Interviewer: A tryptophan sits on a strand of the site, near a helix bearing positive and oily side chains. The target is an acylphosphatase from Candidatus Beckwithbacteria: MKIIVSGRIQGVGFRYWLKGKFMELGIDGKVWNNDDGTVGVEFSAGSDPSKKLLGMLKQGPPLARVDKVTILKE

The starting binder is a nanobody: QVQLVESGGGVVQAGGSLRLSCAASGSSYSVGPMAWYRQAPGNVRRLVAAISEDGRTPNYEDSVRGRFTISRDNAENTVSLQMNSLKPEDTAIYYCNVILYNARRGEERISWGQGTQVTVSS

In silico complex, binder last:
């Protein structure tokens, strides 16, 4: 699954928080900043831990404002 | 692509020792912090030991402190866990964990090994 997260999400500990979720859930994943201020996220879909992670992305960490979660590839 | 190859698990008597090893291979990434986690049946995967990128700063779960020693070899991109004075409660699947960086792309990757079983019999 490949996802773009939009909002106030760079510079607020989003990638650090997300790495913690990958570790907690035992998921291989990638995270990167895009030049347009969005954050890219990639992980394996279709498992129970992966569905839990998708829900957490919509919330984000306390300092982030998540405006949109866009699925590019399922 | 990064592959993590774990070794050193097995069955051992209580009071015995095992040494786990995990090598990260094949990468355009910088290898960051490395760690060992473990998961007993019915439980979440929990940190056992972690080691900083330069190999100088280990961190341990309280229940293994003084018995386990984490180390890394940055020439080989290998992390090891020396496990001494093993107890039945140390029985778990042990997973290697690596954080990888591509600073040029601002990319961070979290990768897990497939796990190696450690069984400590009484």
């Amino acid at each position: 699954m490949k996802i773009i997260v939009s909002g106030r999400i760079q510079g607020v500990g989003f990638r650090y928080w997300l790495k913690g979720k990958f570790m907690e859930l035992g998921i291989d994943g990638k995270v990167w900043n895009n030049d347009d201020g969005t954050v890219g996220v990639e992980f394996s879909a279709g498992s129970d831990p992966s569905k839990k992670l998708l829900g957490m992305l919509k919330q984000g960490p306390p300092l982030a404002r998540v405006d949109k979660v866009t699925i590019l590839k399922e | 692509q990064v592959q993590l190859v774990e070794s050193g698990g097995g069955v051992v008597q209580a009071g015995g020792s095992l040494r786990l090893s995990c090598a990260a291979s094949g990468s355009s990434y910088s290898v960051g912090p490395m760690a060992w986690y473990r998961q007993a049946p019915g439980n979440v995967r929990r940190l056992v030991a972690a080691i900083s990128e330069d190999g100088r700063t280990p961190n341990y779960e309280d229940s293994v402190r003084g018995r386990f020693t984490i180390s890394r070899d940055n020439a080989e991109n290998t992390v090891s866990l020396q496990m001494n004075s093993l107890k039945p409660e140390d029985t778990a699947i042990y997973y290697c964990n690596v954080i990888l960086y591509n600073a040029r792309r601002g990319e961070e990757r979290i990768s897990w090994g497939q796990g190696t079983q450690v069984t400590v019999s009484s």

How do they meet?

Designer: Mostly through the binder's CDR3 loop, numbered here sequentially along the chain. Its Glu107 packs against that tryptophan, the target's Trp32, and forms a salt bridge with Lys30. The binder's Glu108 and Ile110 hydrogen-bond to the target's backbone while their side chains reach the helix. All structures and outcomes here are inferred from computer predictions, not measured. Each trial is compared with the parent, the best design so far.

Interviewer: What does the first trial, Gly106→Thr + Arg109→Ile, do?

Designer: Predicted affinity is far higher, and this becomes the parent. Thr106 keeps the backbone hydrogen bond to the target's Arg15 and adds one to Asn33. Ile109 still packs against the target's Lys30, without arginine's positive charge beside it. Added backbone pairing and relieved repulsion could both contribute.

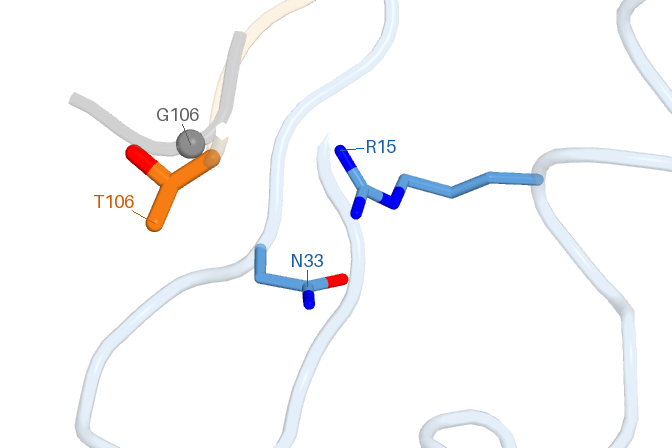
Gly106→Thr near the target's Arg15 and Asn33, with the old side chain gray, the new one orange and target residues blue. The close-ups each come from a single predicted structure, whose polar contacts are dashed; the discussion ignores those that don't recur across predictions.

Interviewer: And Arg105→Tyr + Glu108→Leu?

Designer: This is expected to be a weaker binder. Tyr105 gains a backbone hydrogen bond to the target's Arg15, but Leu108, though it packs there, cannot keep the salt bridges to Arg15 and Lys19. The binder's Ile110 also loses contact with the target's Met23. Removing the acid is a plausible cause, though not isolated.

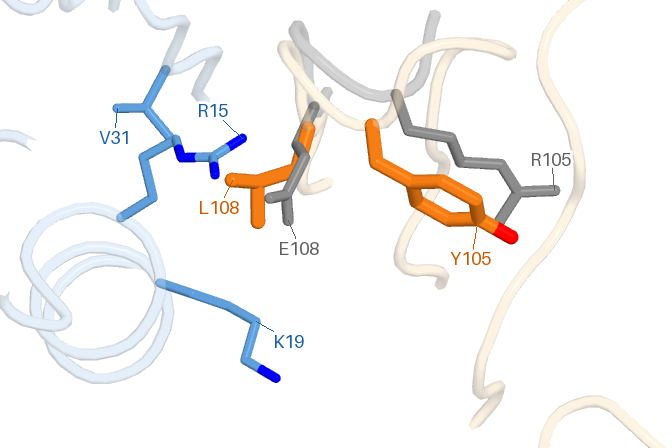
Arg105→Tyr + Glu108→Leu beside the target's Arg15, Lys19 and Val31.

Interviewer: What about Asn97→Asp + Ile110→Leu?

Designer: Predicted affinity is far lower, with no reliable placement of the binder. In the parent, both residues lie against the target's Met23, and Ile110 also meets Lys19 and Phe22. Either a new charge or a reshaped side chain might disturb this largely oily patch.

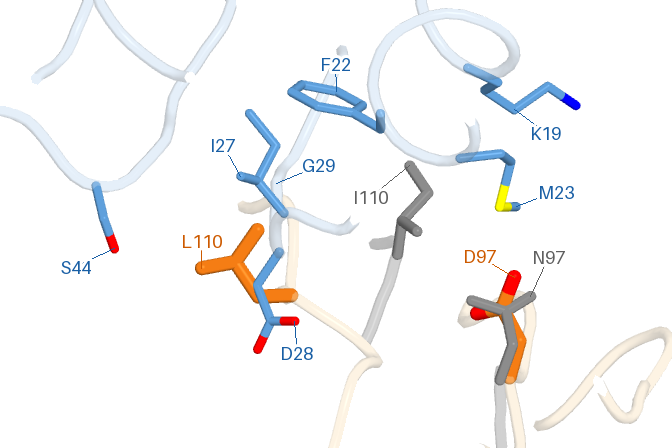
Asn97→Asp + Ile110→Leu overlaid on the parent's pose, near the target's Lys19, Phe22 and Met23.

Interviewer: Suppose the only swap is Glu108→Asp?

Designer: Expect a weaker binder. The shorter acid retains both salt bridges and the backbone bond to the target's Val31, and the binder's Ile99 even gains packing on Lys19. The contacts don't explain the decline.

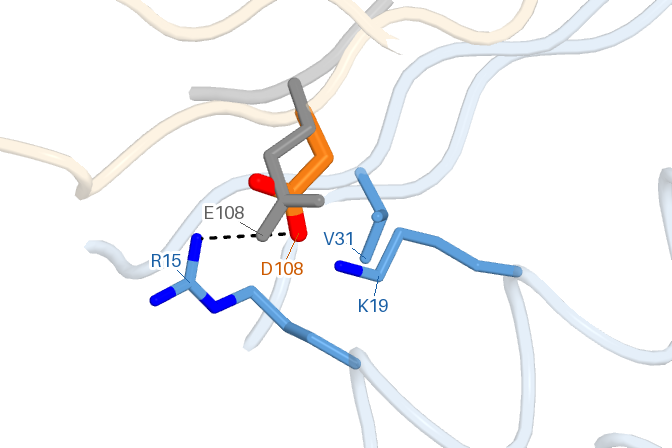
Glu108→Asp with the target's Arg15, Lys19 and Val31.

Interviewer: How does Leu100→Phe fare?

Designer: It is expected to be a stronger binder and becomes the parent. Neither side chain touches the target consistently, but the binder's Tyr29, in CDR1, gains a hydrogen bond to the target's Lys30. The ring may act indirectly, by settling the loops.

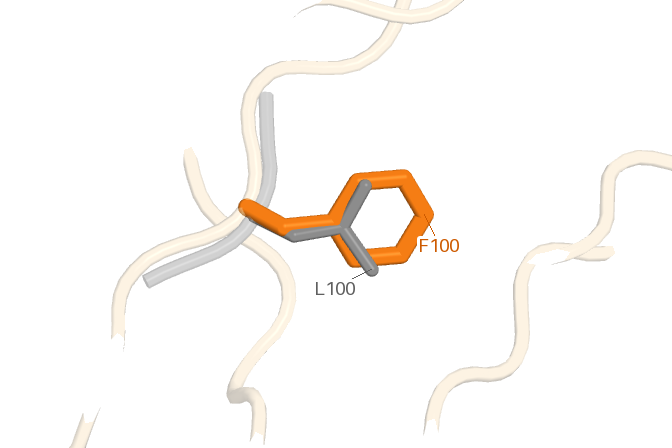
Leu100→Phe, with no target residue close enough to draw.

Interviewer: And Ile109→Leu?

Designer: Predicted affinity is lower. Both pack on the target's Lys30, so contacts offer no answer. Isoleucine branches next to the backbone, which generally favors an extended strand and may suit this stretch.

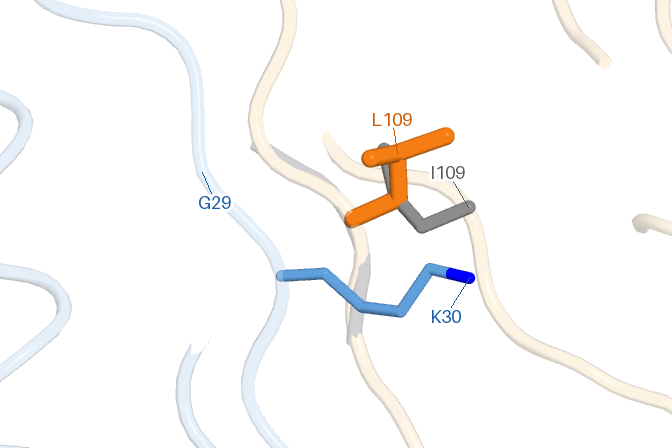
Ile109→Leu beside the target's Gly29 and Lys30.

Interviewer: What happens with Tyr101→Thr?

Designer: Predicted affinity is essentially unchanged, so the parent stays. Tyrosine only grazes the target's Lys19, and threonine makes no lasting contact. The ring apparently contributes little.

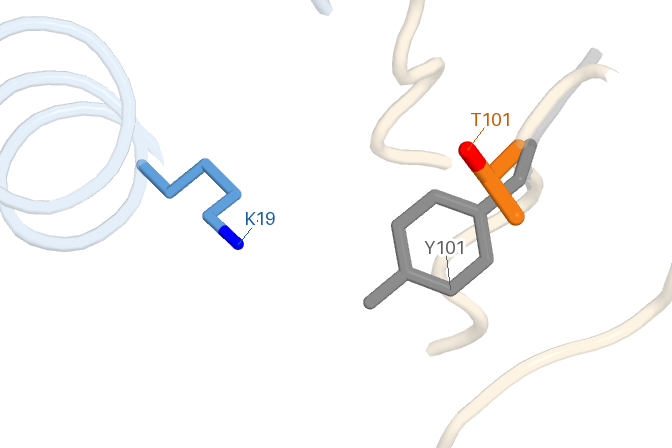
Tyr101→Thr near the target's Lys19.

Interviewer: Next, Thr106→Gly + Glu108→Asp?

Designer: The pair is expected to give a weaker binder. Gly106 loses the backbone bond to the target's Asn33, and the binder's Tyr29 loses its bond to Lys30, while Asp108 keeps its salt bridges. Glycine may loosen the loop, but aspartate was already unfavorable alone.

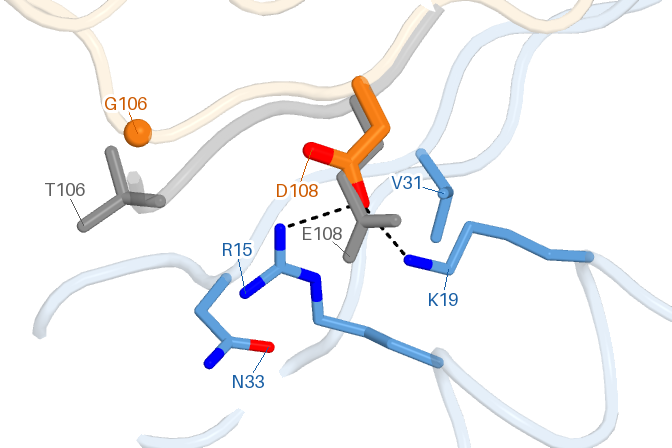
Thr106→Gly + Glu108→Asp among the target's Arg15, Lys19, Val31 and Asn33.

Interviewer: And Ile110→Tyr?

Designer: Here predicted affinity is lower. Tyrosine keeps isoleucine's contacts and also reaches the target's Val31, but the binder's Glu108 loses both its packing and its salt bridge with Lys19. The larger ring seems to gain contact at a neighbor's expense.

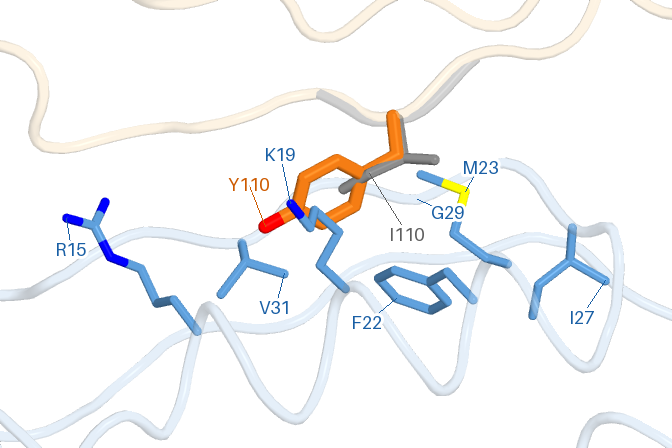
Ile110→Tyr among the target's Lys19, Phe22, Met23 and Val31.

Interviewer: What comes of Glu108→His + Ile110→Leu?

Designer: A far weaker binder is expected, and the complex no longer has a dependable arrangement. Histidine removes the negative charge facing the target's Arg15 and Lys19, while leucine changes the shape against Phe22 and Met23. Leu110 was also in the earlier pair that lost its placement, which is suggestive, but neither trial isolates it.

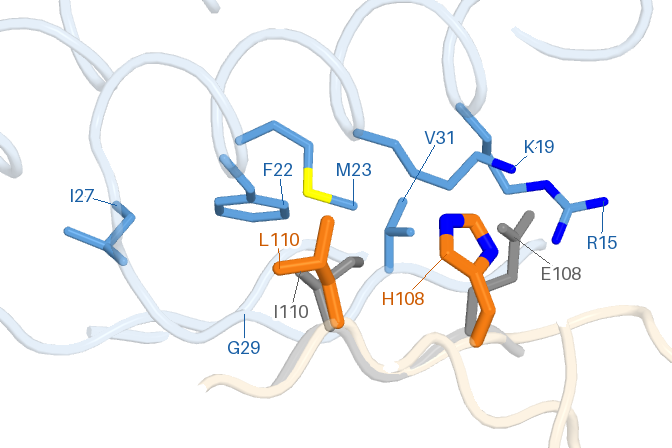
Glu108→His + Ile110→Leu overlaid on the parent's pose, by the target's Arg15, Lys19, Phe22 and Met23.

Interviewer: How about Asn97→Glu + Thr106→Met?

Designer: Predicted affinity is much lower, and where the binder sits becomes uncertain. An acid again replaces the asparagine touching the target's Met23, and methionine lacks the threonine branching that may steady the backbone against Asn33. Either could be responsible.

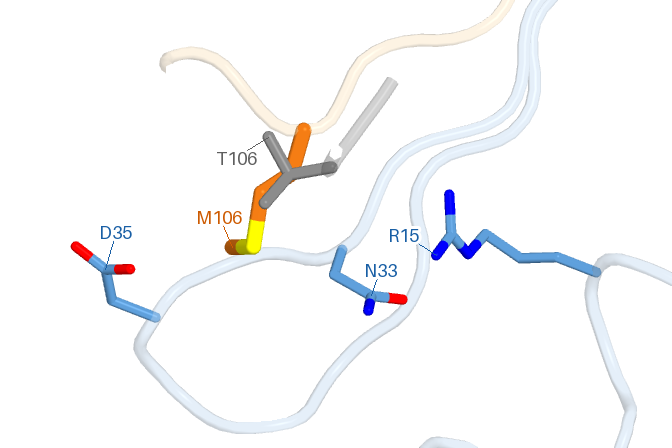
Thr106→Met overlaid on the parent's pose, near the target's Arg15, Asn33 and Asp35.

Interviewer: And Arg105→Glu + Ile109→Leu?

Designer: That is expected to be a far weaker binder. Position 105 loses the backbone bond to the target's Arg15 that it makes in this parent, while Leu109 still packs on Lys30. Leucine alone cost less, so glutamate probably adds to the loss, despite the positive target residue nearby.

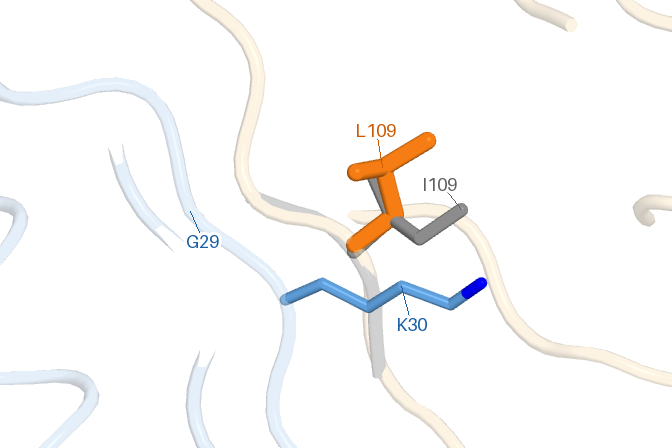
Ile109→Leu next to the target's Gly29 and Lys30.

Interviewer: What does Pro33→Arg + Glu108→Asp give?

Designer: Higher predicted affinity, and both swaps carry forward. The binder's Arg33, in CDR1, just brushes the target's Met23, and Asp108 keeps glutamate's contacts. The binder's Asn97 loses Met23, and Thr106 loses its bond to Arg15, so contacts don't account for the gain. Aspartate's earlier showing hints that replacing proline helps, but that swap is not tested alone.

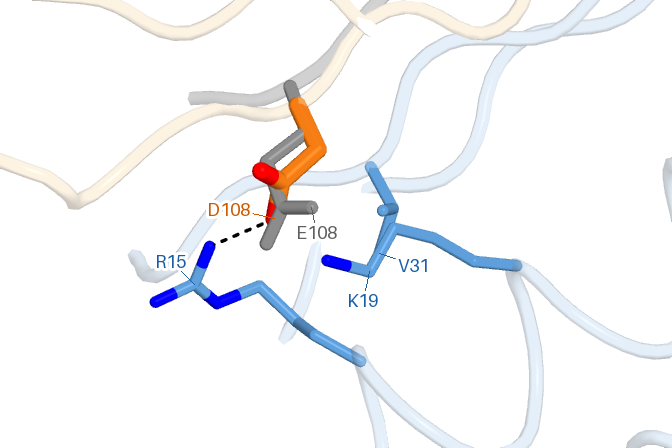
Glu108→Asp facing the target's Arg15, Lys19 and Val31.

Interviewer: Then Tyr29→Thr + Ile109→Thr?

Designer: Predicted affinity comes out lower. The binder's residue 29 loses its light touch on the target's Lys30, though Thr109 still packs there. The binder's Thr106 gains packing on Asn33, but Glu107 loses its salt bridge to Lys30 and Arg105 its bond to Arg15. Two smaller side chains may hold Lys30 less well.

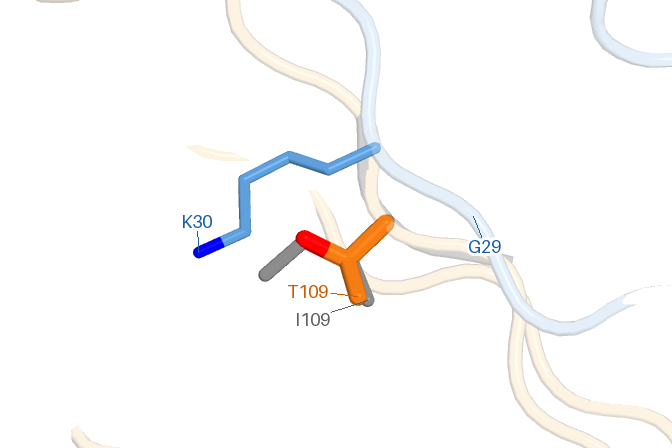
Ile109→Thr alongside the target's Gly29 and Lys30.

Interviewer: And Ile99→Leu?

Designer: Predicted affinity stays about level, and the parent is kept. Isoleucine packs on the target's Lys19 and Met23, whereas leucine only skims Lys19, so that packing appears dispensable.

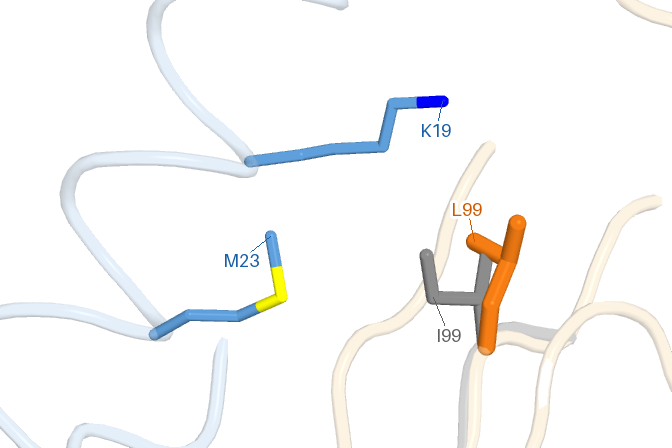
Ile99→Leu near the target's Lys19 and Met23.

Interviewer: What about Glu107→Tyr + Ile110→Asp?

Designer: Expect a far weaker binder, with no trustworthy bound structure. Tyrosine cannot form the salt bridge with the target's Lys30, and aspartate puts a charge where isoleucine covered Phe22 and Met23. Both are plausible causes.

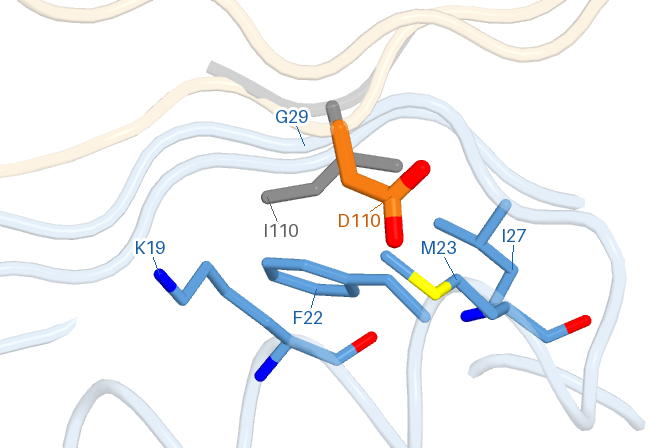
Ile110→Asp overlaid on the parent's pose, among the target's Lys19, Phe22 and Met23.

Interviewer: Which design is best overall?

Designer: The one carrying Pro33→Arg + Leu100→Phe + Gly106→Thr + Glu108→Asp + Arg109→Ile. Its interface is confidently modelled, and its predicted affinity is far higher than the starting design's. Its sequence is: QVQLVESGGGVVQAGGSLRLSCAASGSSYSVGRMAWYRQAPGNVRRLVAAISEDGRTPNYEDSVRGRFTISRDNAENTVSLQMNSLKPEDTAIYYCNVIFYNARRTEDIISWGQGTQVTVSS

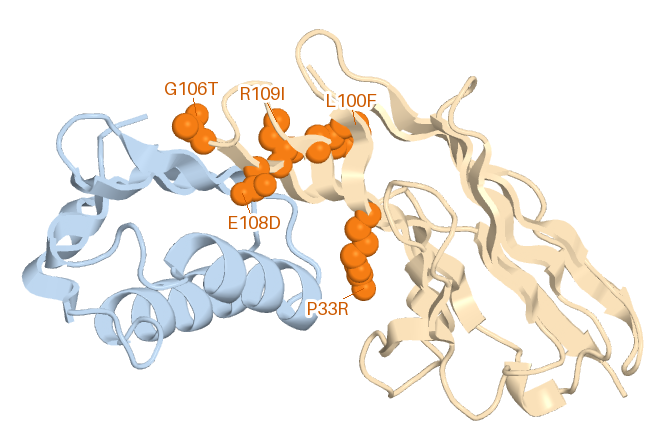
The final complex, target pale blue and binder pale orange, with side chains that differ from the start as orange spheres.

Interviewer: So what does this target want from a binder?

Designer: The predictions favor an extended CDR3 whose backbone pairs with the target's strand: binder positions 106, 108 and 110 with Asn33, Val31 and Gly29. Along it they favor threonine at 106, glutamate at 107 for the target's Lys30 and Trp32, and an acid at 108 for Arg15 and Lys19, with the better length apparently depending on context. Isoleucine suits both 109, against Lys30, and 110, against Lys19, Phe22 and Met23. The binder's framework Trp112, never varied, covers the target's Met23 and the loop from Gly26 to Asp28. Phenylalanine at binder position 100 seems to help indirectly, while 99 and 101 tolerate the swaps tried.

The predictions disfavor leucine at binder position 109 and tyrosine at 110. On the less certain evidence of paired swaps, avoid a positive charge at 109, losing the acids at 107 or 108, leucine at 110, and acids at 97, 105 or 110.